Mutations at the interface of a minibinder and an acetyltransferase

A tryptophan on a helix of the target, an acetyltransferase, formed the centre of the site, with aromatic and aliphatic side chains from a 72-residue minibinder gathered around its ring. Every structure and outcome described here was computed, and none was measured experimentally.

The target sequence was: MMDNMLYIVPYTAEHGRFILSCQMNHKLMDKDAQFDGDAMNLVQEHLAFTGLVNNKPIFAAGMKMIWGQVAEGWVIATQDVWQHPIAVAKAIKKDFARVARKYNIKRVQTAVRSDFDKGIRFAKWLGLENEGLMKHYGFDGSDQYRYARIF

The starting binder sequence was: MFLSADMDDEDIRKYFEKLIREWKKYIAMLKEKIANEKDGVKLEELKDELEEAQDDFEYLLQLYKVFVAPNN

Modelled complex:
């Protein structure tokens, strides 16, 4: 199998702006197209990473501390992730575990749209469990499931 | 060119099934190269590559269940 290598680098807001400008569903995490400035809000030193193929960002993922040992997990991606599903999934799983261990994070939580079956399945594959339905949680009024993993 | 944001379930299924076929071929090719390789250093490199390919194939099968499986 010949393909271009996925290369993981620290996340920057420029990566986030590029990915969000390409407009792809954030399959695992809350997405909000109205917040183009959200790329800057995702920056937390050492807690986030970007996947590059051919020097182009195809996804970014990470955690944003809420308080104590609790963080919000997030993923944003372009459609190019479907060309590299194994590498992307392995990187996300590995680096979420690494960040949680290194920064003593006990709870990672996220919100997944209740109608996004692929995102729900991926959250479960990452070890997150459904903690309940949050009605009208999304900025767009969508119902979302609270998913969380305790490390 | 980027894949469309509206790539549907059938297109994803076809792509994963294509990947599974290609990975099986790749693993078979590595096994054949290992059987014919006489240089000890290159043989060890091929064995390492095969192990990685088999691990990746296991991930591919797991992701098939995640993204393609017909039930929820």
């Amino acid at each position: 199998m010949m393909d271009n290598m996925l290369y993981i680098v620290p996340y920057t807001a420029e990566h986030g702006r590029f990915i969000l400008s390409c407009q792809m569903n954030h399959k695992l995490m809350d997405k909000d197209a109205q917040f183009d400035g959200d790329a800057m809000n995702l920056v937390q030193e050492h807690l986030a990473f970007t996947g590059l193929v051919n020097n182009k960002p195809i996804f970014a993922a990470g955690m944003k501390m809420i308080w104590g040992q609790v963080a919000e997990g997030w993923v944003i991606a372009t459609q190019d992730v479907w060309q590299h599903p194994i590498a992307v999934a392995k990187a996300i799983k590995k680096d979420f575990a690494r960040v949680a261990r290194k920064y003593n994070i006990k709870r990672v939580q996220t919100a997944v749209r209740s109608d996004f079956d692929k995102g729900i399945r991926f959250a479960k594959w990452l070890g997150l469990e459904n903690e309940g339905l949050m009605k009208h949680y999304g900025f767009d009024g969508s119902d979302q499931y609270r998913y969380a993993r305790i490390f | 060119m980027f894949l469309s944001a509206d790539m549907d379930d059938e297109d994803i299924r076809k792509y994963f099934e294509k990947l599974i076929r290609e990975w099986k071929k790749y693993i078979a090719m590595l096994k054949e190269k290992i059987a014919n390789e006489k240089d000890g250093v290159k043989l060890e490199e091929l064995k390492d590559e095969l192990e990685e390919a088999q691990d990746d194939f296991e991930y591919l099968l797991q992701l098939y269940k995640v993204f393609v499986a017909p039930n929820n």

That tryptophan, target W82, met the binder's N-terminal loop and both its helices. The second helix also lay across target I86, K90, R121, F122 and W125. Each mutant was compared with the template, meaning the best design up to that point. Below, residues belong to the binder unless marked as the target's.

F2→Y rendered the binder neither more nor less potent in predicted binding. In the N-terminal loop, F2 had lacked a steady partner, whereas Y2 formed a backbone hydrogen bond with target V75. That bond did not involve the added hydroxyl, and the mutation was not kept.

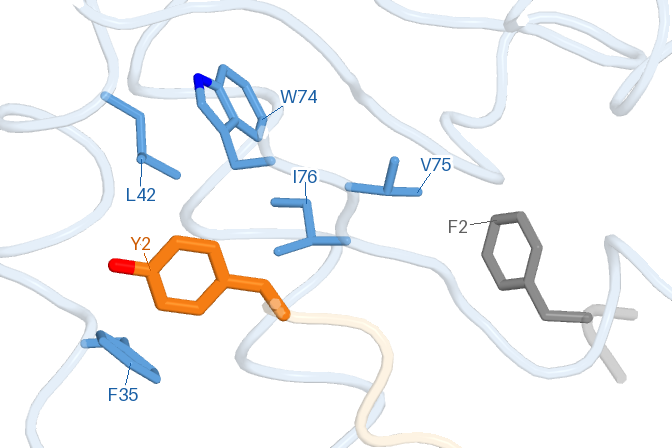
F2→Y is shown near target W74, V75 and I76, with the old binder laid onto the new pose, the old side chain gray, the new one orange and target residues blue. Throughout, dashed lines are the polar contacts of just the one model drawn; only those that persist from model to model count as bonds in the text.

The model indicated that V66→I left the strength of the interface intact. On the second helix, V66 had touched target R121, F122 and W125. The larger isoleucine no longer met target F122, and the backbone hydrogen bonds from position 66 and A69 to target R121 disappeared without evident cost. Valine was retained.

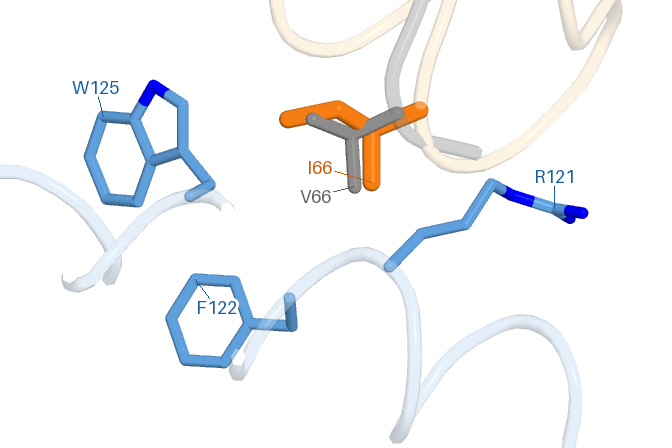
V66→I is shown with target R121, F122 and W125.

When the mutant carrying S4→N and D56→N was set against the template, its predicted binding was indistinguishable. Loop position 4 only grazed the target with either residue. On the second helix, N56 stayed against target I86 and replaced the salt bridge to target K90 with a hydrogen bond, suggesting that a neutral polar group could serve, although the pose also shifted. Neither mutation was kept.

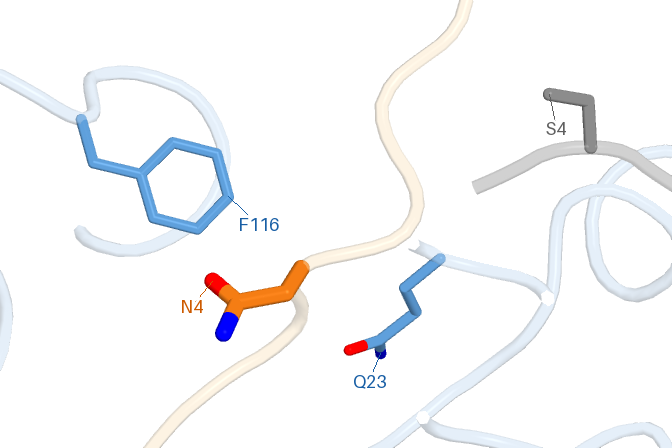
S4→N is shown near target Q23 and F116, with the old binder laid onto the new pose.

The affinity predicted for D56→Y marked a decline from the template. Aspartate had rested on target I86 and paired with target K90, but the tyrosine mutant could not be placed reliably. Since uncharged asparagine had been tolerated, the bulk of the ring was a likelier cause than the lost charge.

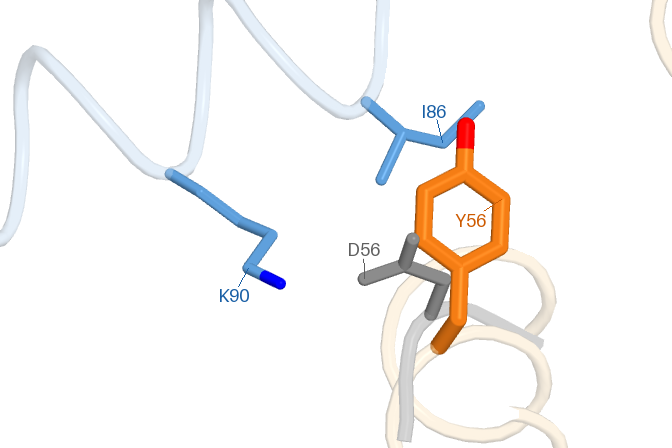
D56→Y is shown with target I86 and K90.

For the mutant combining W23→Y and V66→I, predicted affinity stayed level. On the first helix, Y23 preserved the tryptophan's contact with target I86 and also reached target M1, so a smaller aromatic ring appeared sufficient. I66 again missed target F122, though its backbone bond to target R121 survived. The template was unchanged.

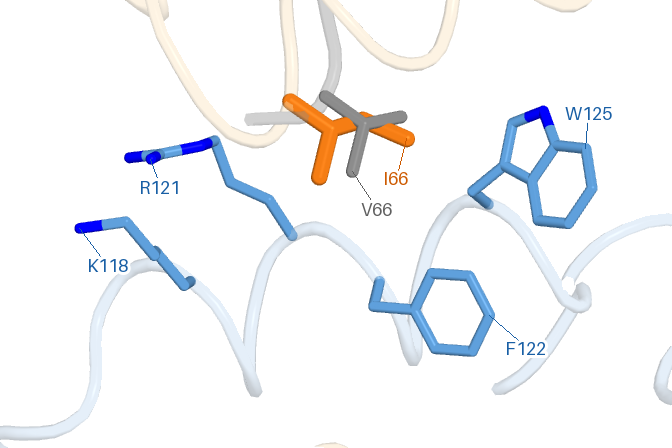
V66→I is shown among target K118, R121, F122 and W125.

D6→P rendered the binder far more potent in predicted binding, and this mutant became the template. The loop aspartate had made no steady contact, whereas proline nestled against target H26, M29, T78 and Q79 and formed a backbone hydrogen bond to target W82. The pose shifted, pairing the backbone of F2 with target V75 and A111, while Y15 and A69 gave up hydrogen bonds. Proline restricts backbone rotation and offers a compact nonpolar ring, so it plausibly both shaped the loop and filled a recess.

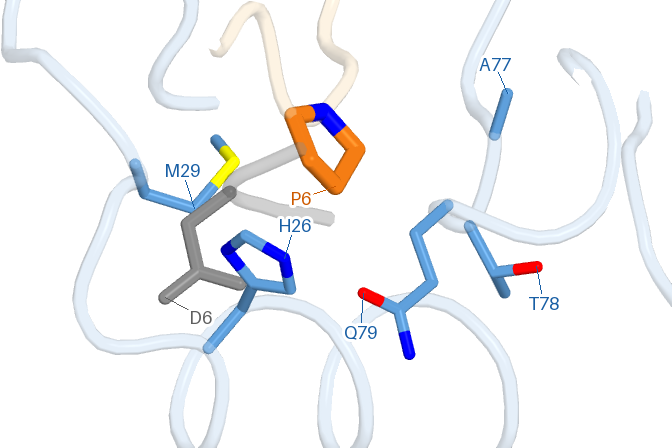
D6→P is shown with target H26, M29, T78 and Q79, with the old binder laid onto the new pose.

According to the model, P6→F with W23→I greatly weakened the interface. F6 merely brushed target Q23, A77 and Q79, losing the proline's close fit and its bond to target W82, while I23 lost hold of target I86. F2 also shed contacts. Either mutation could have been responsible, and both were discarded.

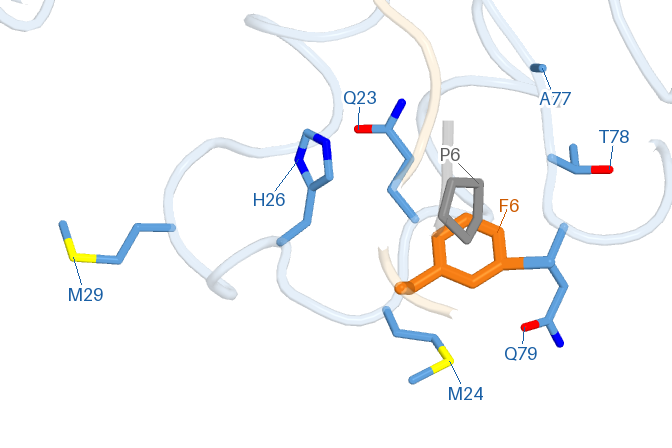
P6→F is shown near target Q23, H26, A77 and Q79.

Set against the template, the P70→W mutant was far inferior in predicted binding. P70, in the loop after the second helix, had leaned on target R121, and with tryptophan no dependable pose emerged. The large ring may have fitted poorly, or the loop may have needed proline's rigidity.

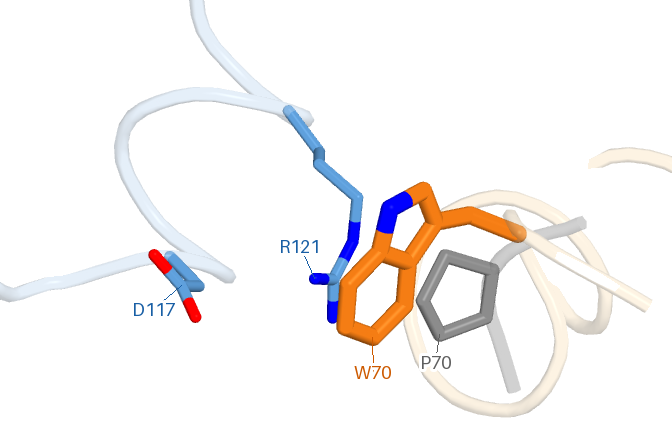
P70→W is shown with target D117 and R121.

The computed affinity of F67→I showed a steep decline from the template. Near the end of the second helix, F67 had sat among target W82, K118 and F122, whereas the isoleucine mutant found no convincing placement. Hydrophobicity alone seemed insufficient where a flat ring had spanned these residues.

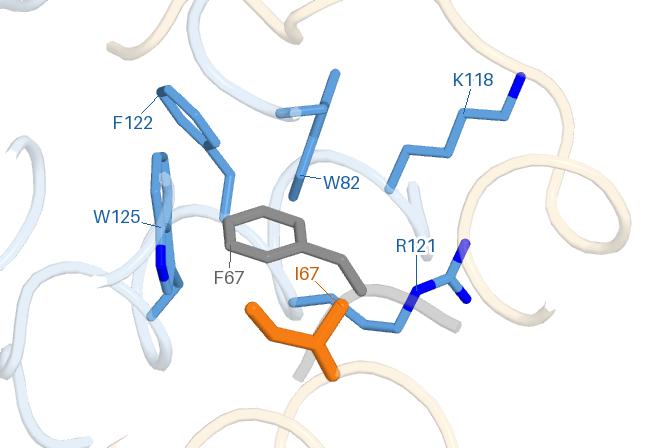
F67→I is shown among target W82, K118 and F122.

For the mutant carrying L19→V and P70→Y, predicted affinity fell sharply. V19 on the first helix still touched target P85, and Y70 still touched target R121, so the local contacts did not explain the result. Farther away, S4 and A5 lost hydrogen bonds to the target backbone around A33 and F35. The effects of the two mutations could not be separated.

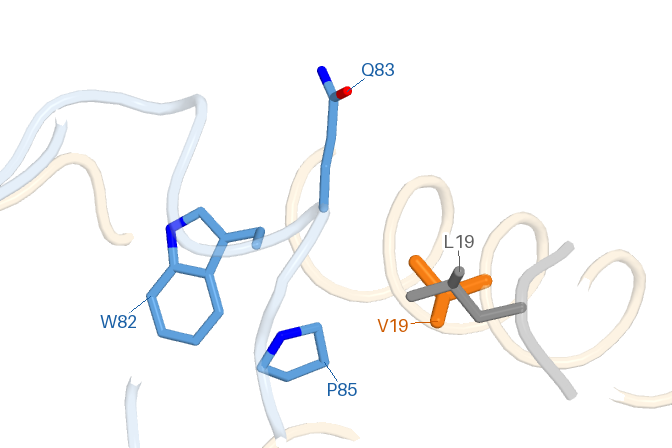
L19→V is shown with target W82, Q83 and P85.

F2→I rendered the binder far less potent in predicted binding. In this template, F2 occupied a largely nonpolar pocket formed by target T110, V112, F122, A123 and L126. Isoleucine lay against target I76 instead, and the loop's backbone pairing rearranged, with S4 losing its bonds to target A33 and F35. The penalty may have reflected this wider rearrangement as much as the side chain itself.

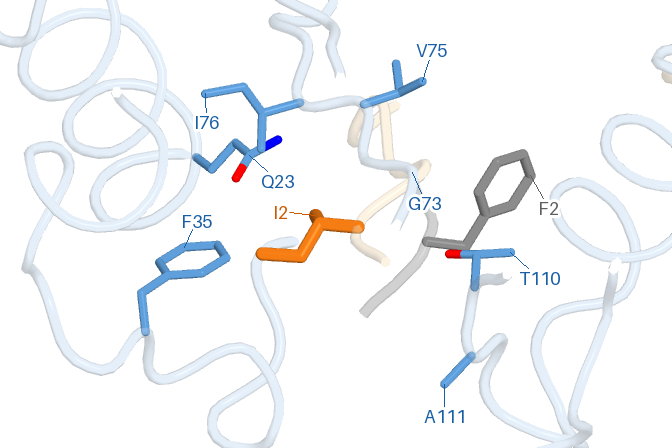
F2→I is shown near target V75, I76, T110 and A111.

The model found that F67→Y substantially weakened the interface. Tyrosine kept target W82 and K118 but lost target F122, and as the pose shifted, F2 parted from target V75, T110 and A111. The hydroxyl was probably hard to accommodate. Together with the isoleucine result, this suggested a site closely matched to phenylalanine.

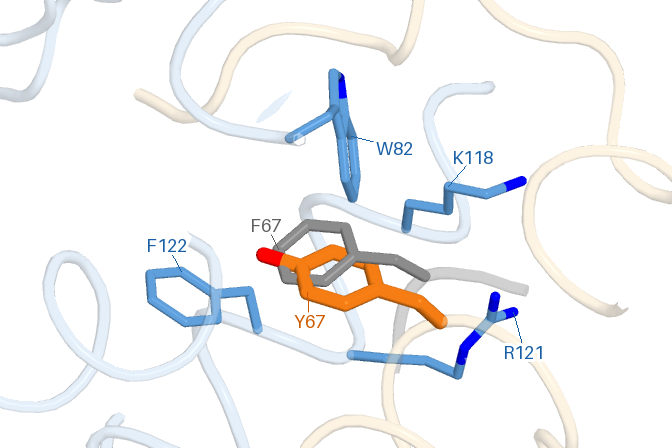
F67→Y is shown with target W82, K118, R121 and F122.

Compared with the template, the mutant bearing D11→Y and Y15→S was superior in predicted binding, and both mutations were carried forward. On the first helix, D11 had lacked a steady partner, whereas Y11 lay against target Q79 and W82 and hydrogen-bonded to target Q83. S15 remained beside target W82 and exchanged the former tyrosine's packing against target Q83 for a hydrogen bond. In effect, an aromatic ring moved one helical turn, perhaps covering this patch better, although neither mutation was tested alone.

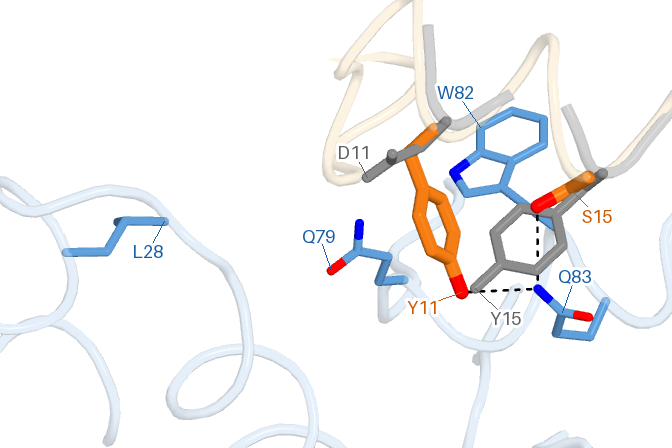
D11→Y and Y15→S are shown with target Q79, W82 and Q83.

The affinity predicted for F2→N with Y11→L represented a decline from the template. N2 traded the nonpolar pocket for hydrogen bonds to target E72, G73 and T110. L11 retained target Q79 but lost target W82 and Q83. The new polar contacts apparently did not compensate for removing both aromatic rings.

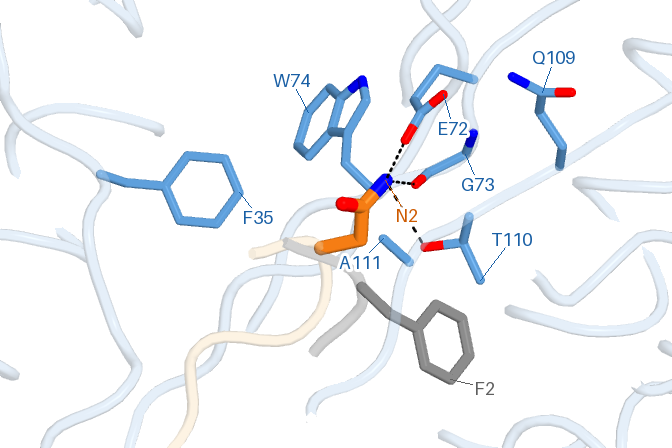
F2→N is shown near target E72, G73, W74 and T110.

For the E22→Q mutant, computed affinity held level with the template. On the first helix, E22 had made no steady contact. Q22 and the nearby Y26 now touched target M2, while W23 released target M1. This exchange at the target's N-terminus seemed to matter little, and it was not adopted.

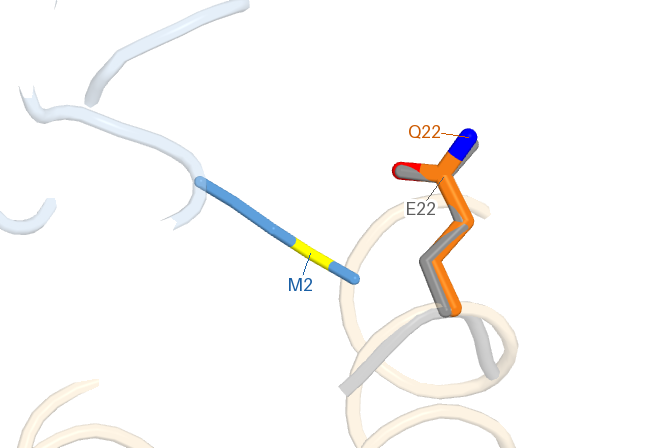
E22→Q is shown beside target M2.

E22→L with Y59→I rendered the binder more potent in predicted binding, giving a new template. L22, like the glutamate, had no steady partner. On the second helix, I59 kept the tyrosine's contact with target K90 but lost target W125. The contacts did not account for the gain. An effect within the binder, such as leucine's preference for helices, was possible, but neither mutation could be credited alone.

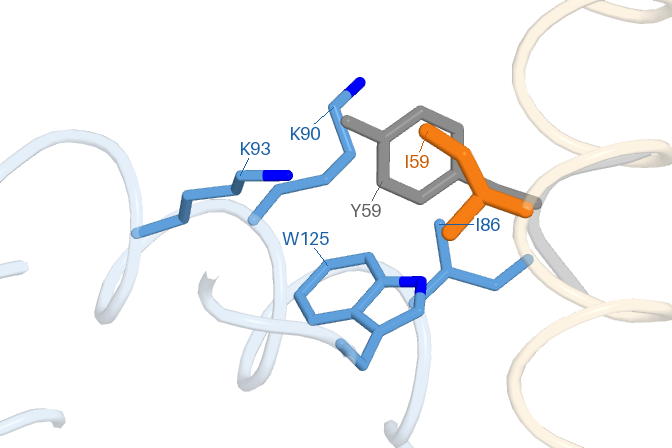
Y59→I is shown with target I86, K90, K93 and W125.

In the model, F2→I with M29→E left the interface about as strong as before, and neither was kept. Position 29, on the first helix, made no steady contact in either form. In this template F2 retained only its backbone bond to target V75, whereas I2 settled among target T110, V112, G119, A123 and L126, and binder M1 took over the bond to target V75. The contrast with the earlier F2→I mutant suggested that the effect of isoleucine depended on the surrounding sequence and on how the loop lay.

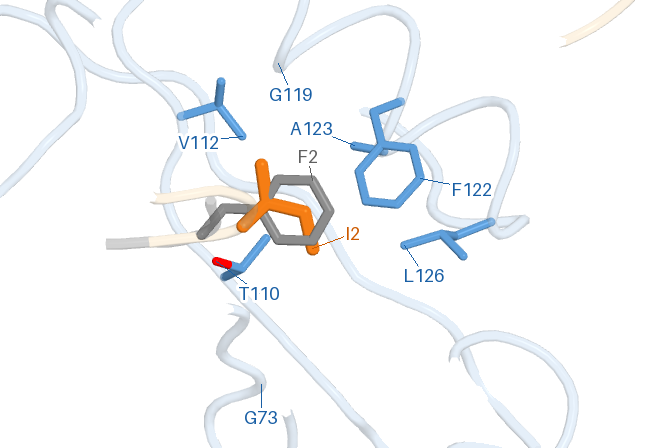
F2→I is shown among target T110, V112, G119, A123 and L126.

The best design overall carried D6→P, D11→Y, Y15→S, E22→L and Y59→I. It ranked far above the starting binder in predicted binding, and its interface was modelled with confidence.

Its sequence was: MFLSAPMDDEYIRKSFEKLIRLWKKYIAMLKEKIANEKDGVKLEELKDELEEAQDDFEILLQLYKVFVAPNN

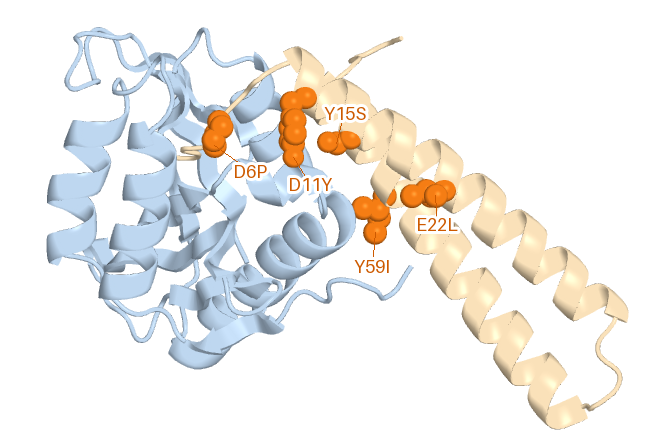
The whole final complex is shown with the target in pale blue, the binder in pale orange and the side chains that differ from the start as orange spheres.

Taken together, the predictions favored a binder that enclosed target W82, using M7, Y11, I12, S15, F16 and F67. The clearest preferences were for proline at position 6, against target H26, T78 and Q79, and phenylalanine at 67, between target W82 and F122. Tyrosine at 11 with serine at 15 was favored as a pair, as was leucine at 22 with isoleucine at 59. Around this core, the N-terminal backbone paired with target V75 and A77, and the nonpolar L19, W23, L60 and L63 covered target P85 and I86. D9 and D56 formed salt bridges with target K118 and K90, respectively, while V66 and P70 lay against target R121.

The predictions disfavored large aromatic residues at 56 and 70, and either isoleucine or tyrosine at 67. Paired mutations that removed P6 and W23, L19 and P70, or F2 and Y11 also fared poorly. Position 2 depended on context, making phenylalanine the cautious choice, whereas conservative changes at 22, 23, 56 and 66 were tolerated without predicted benefit.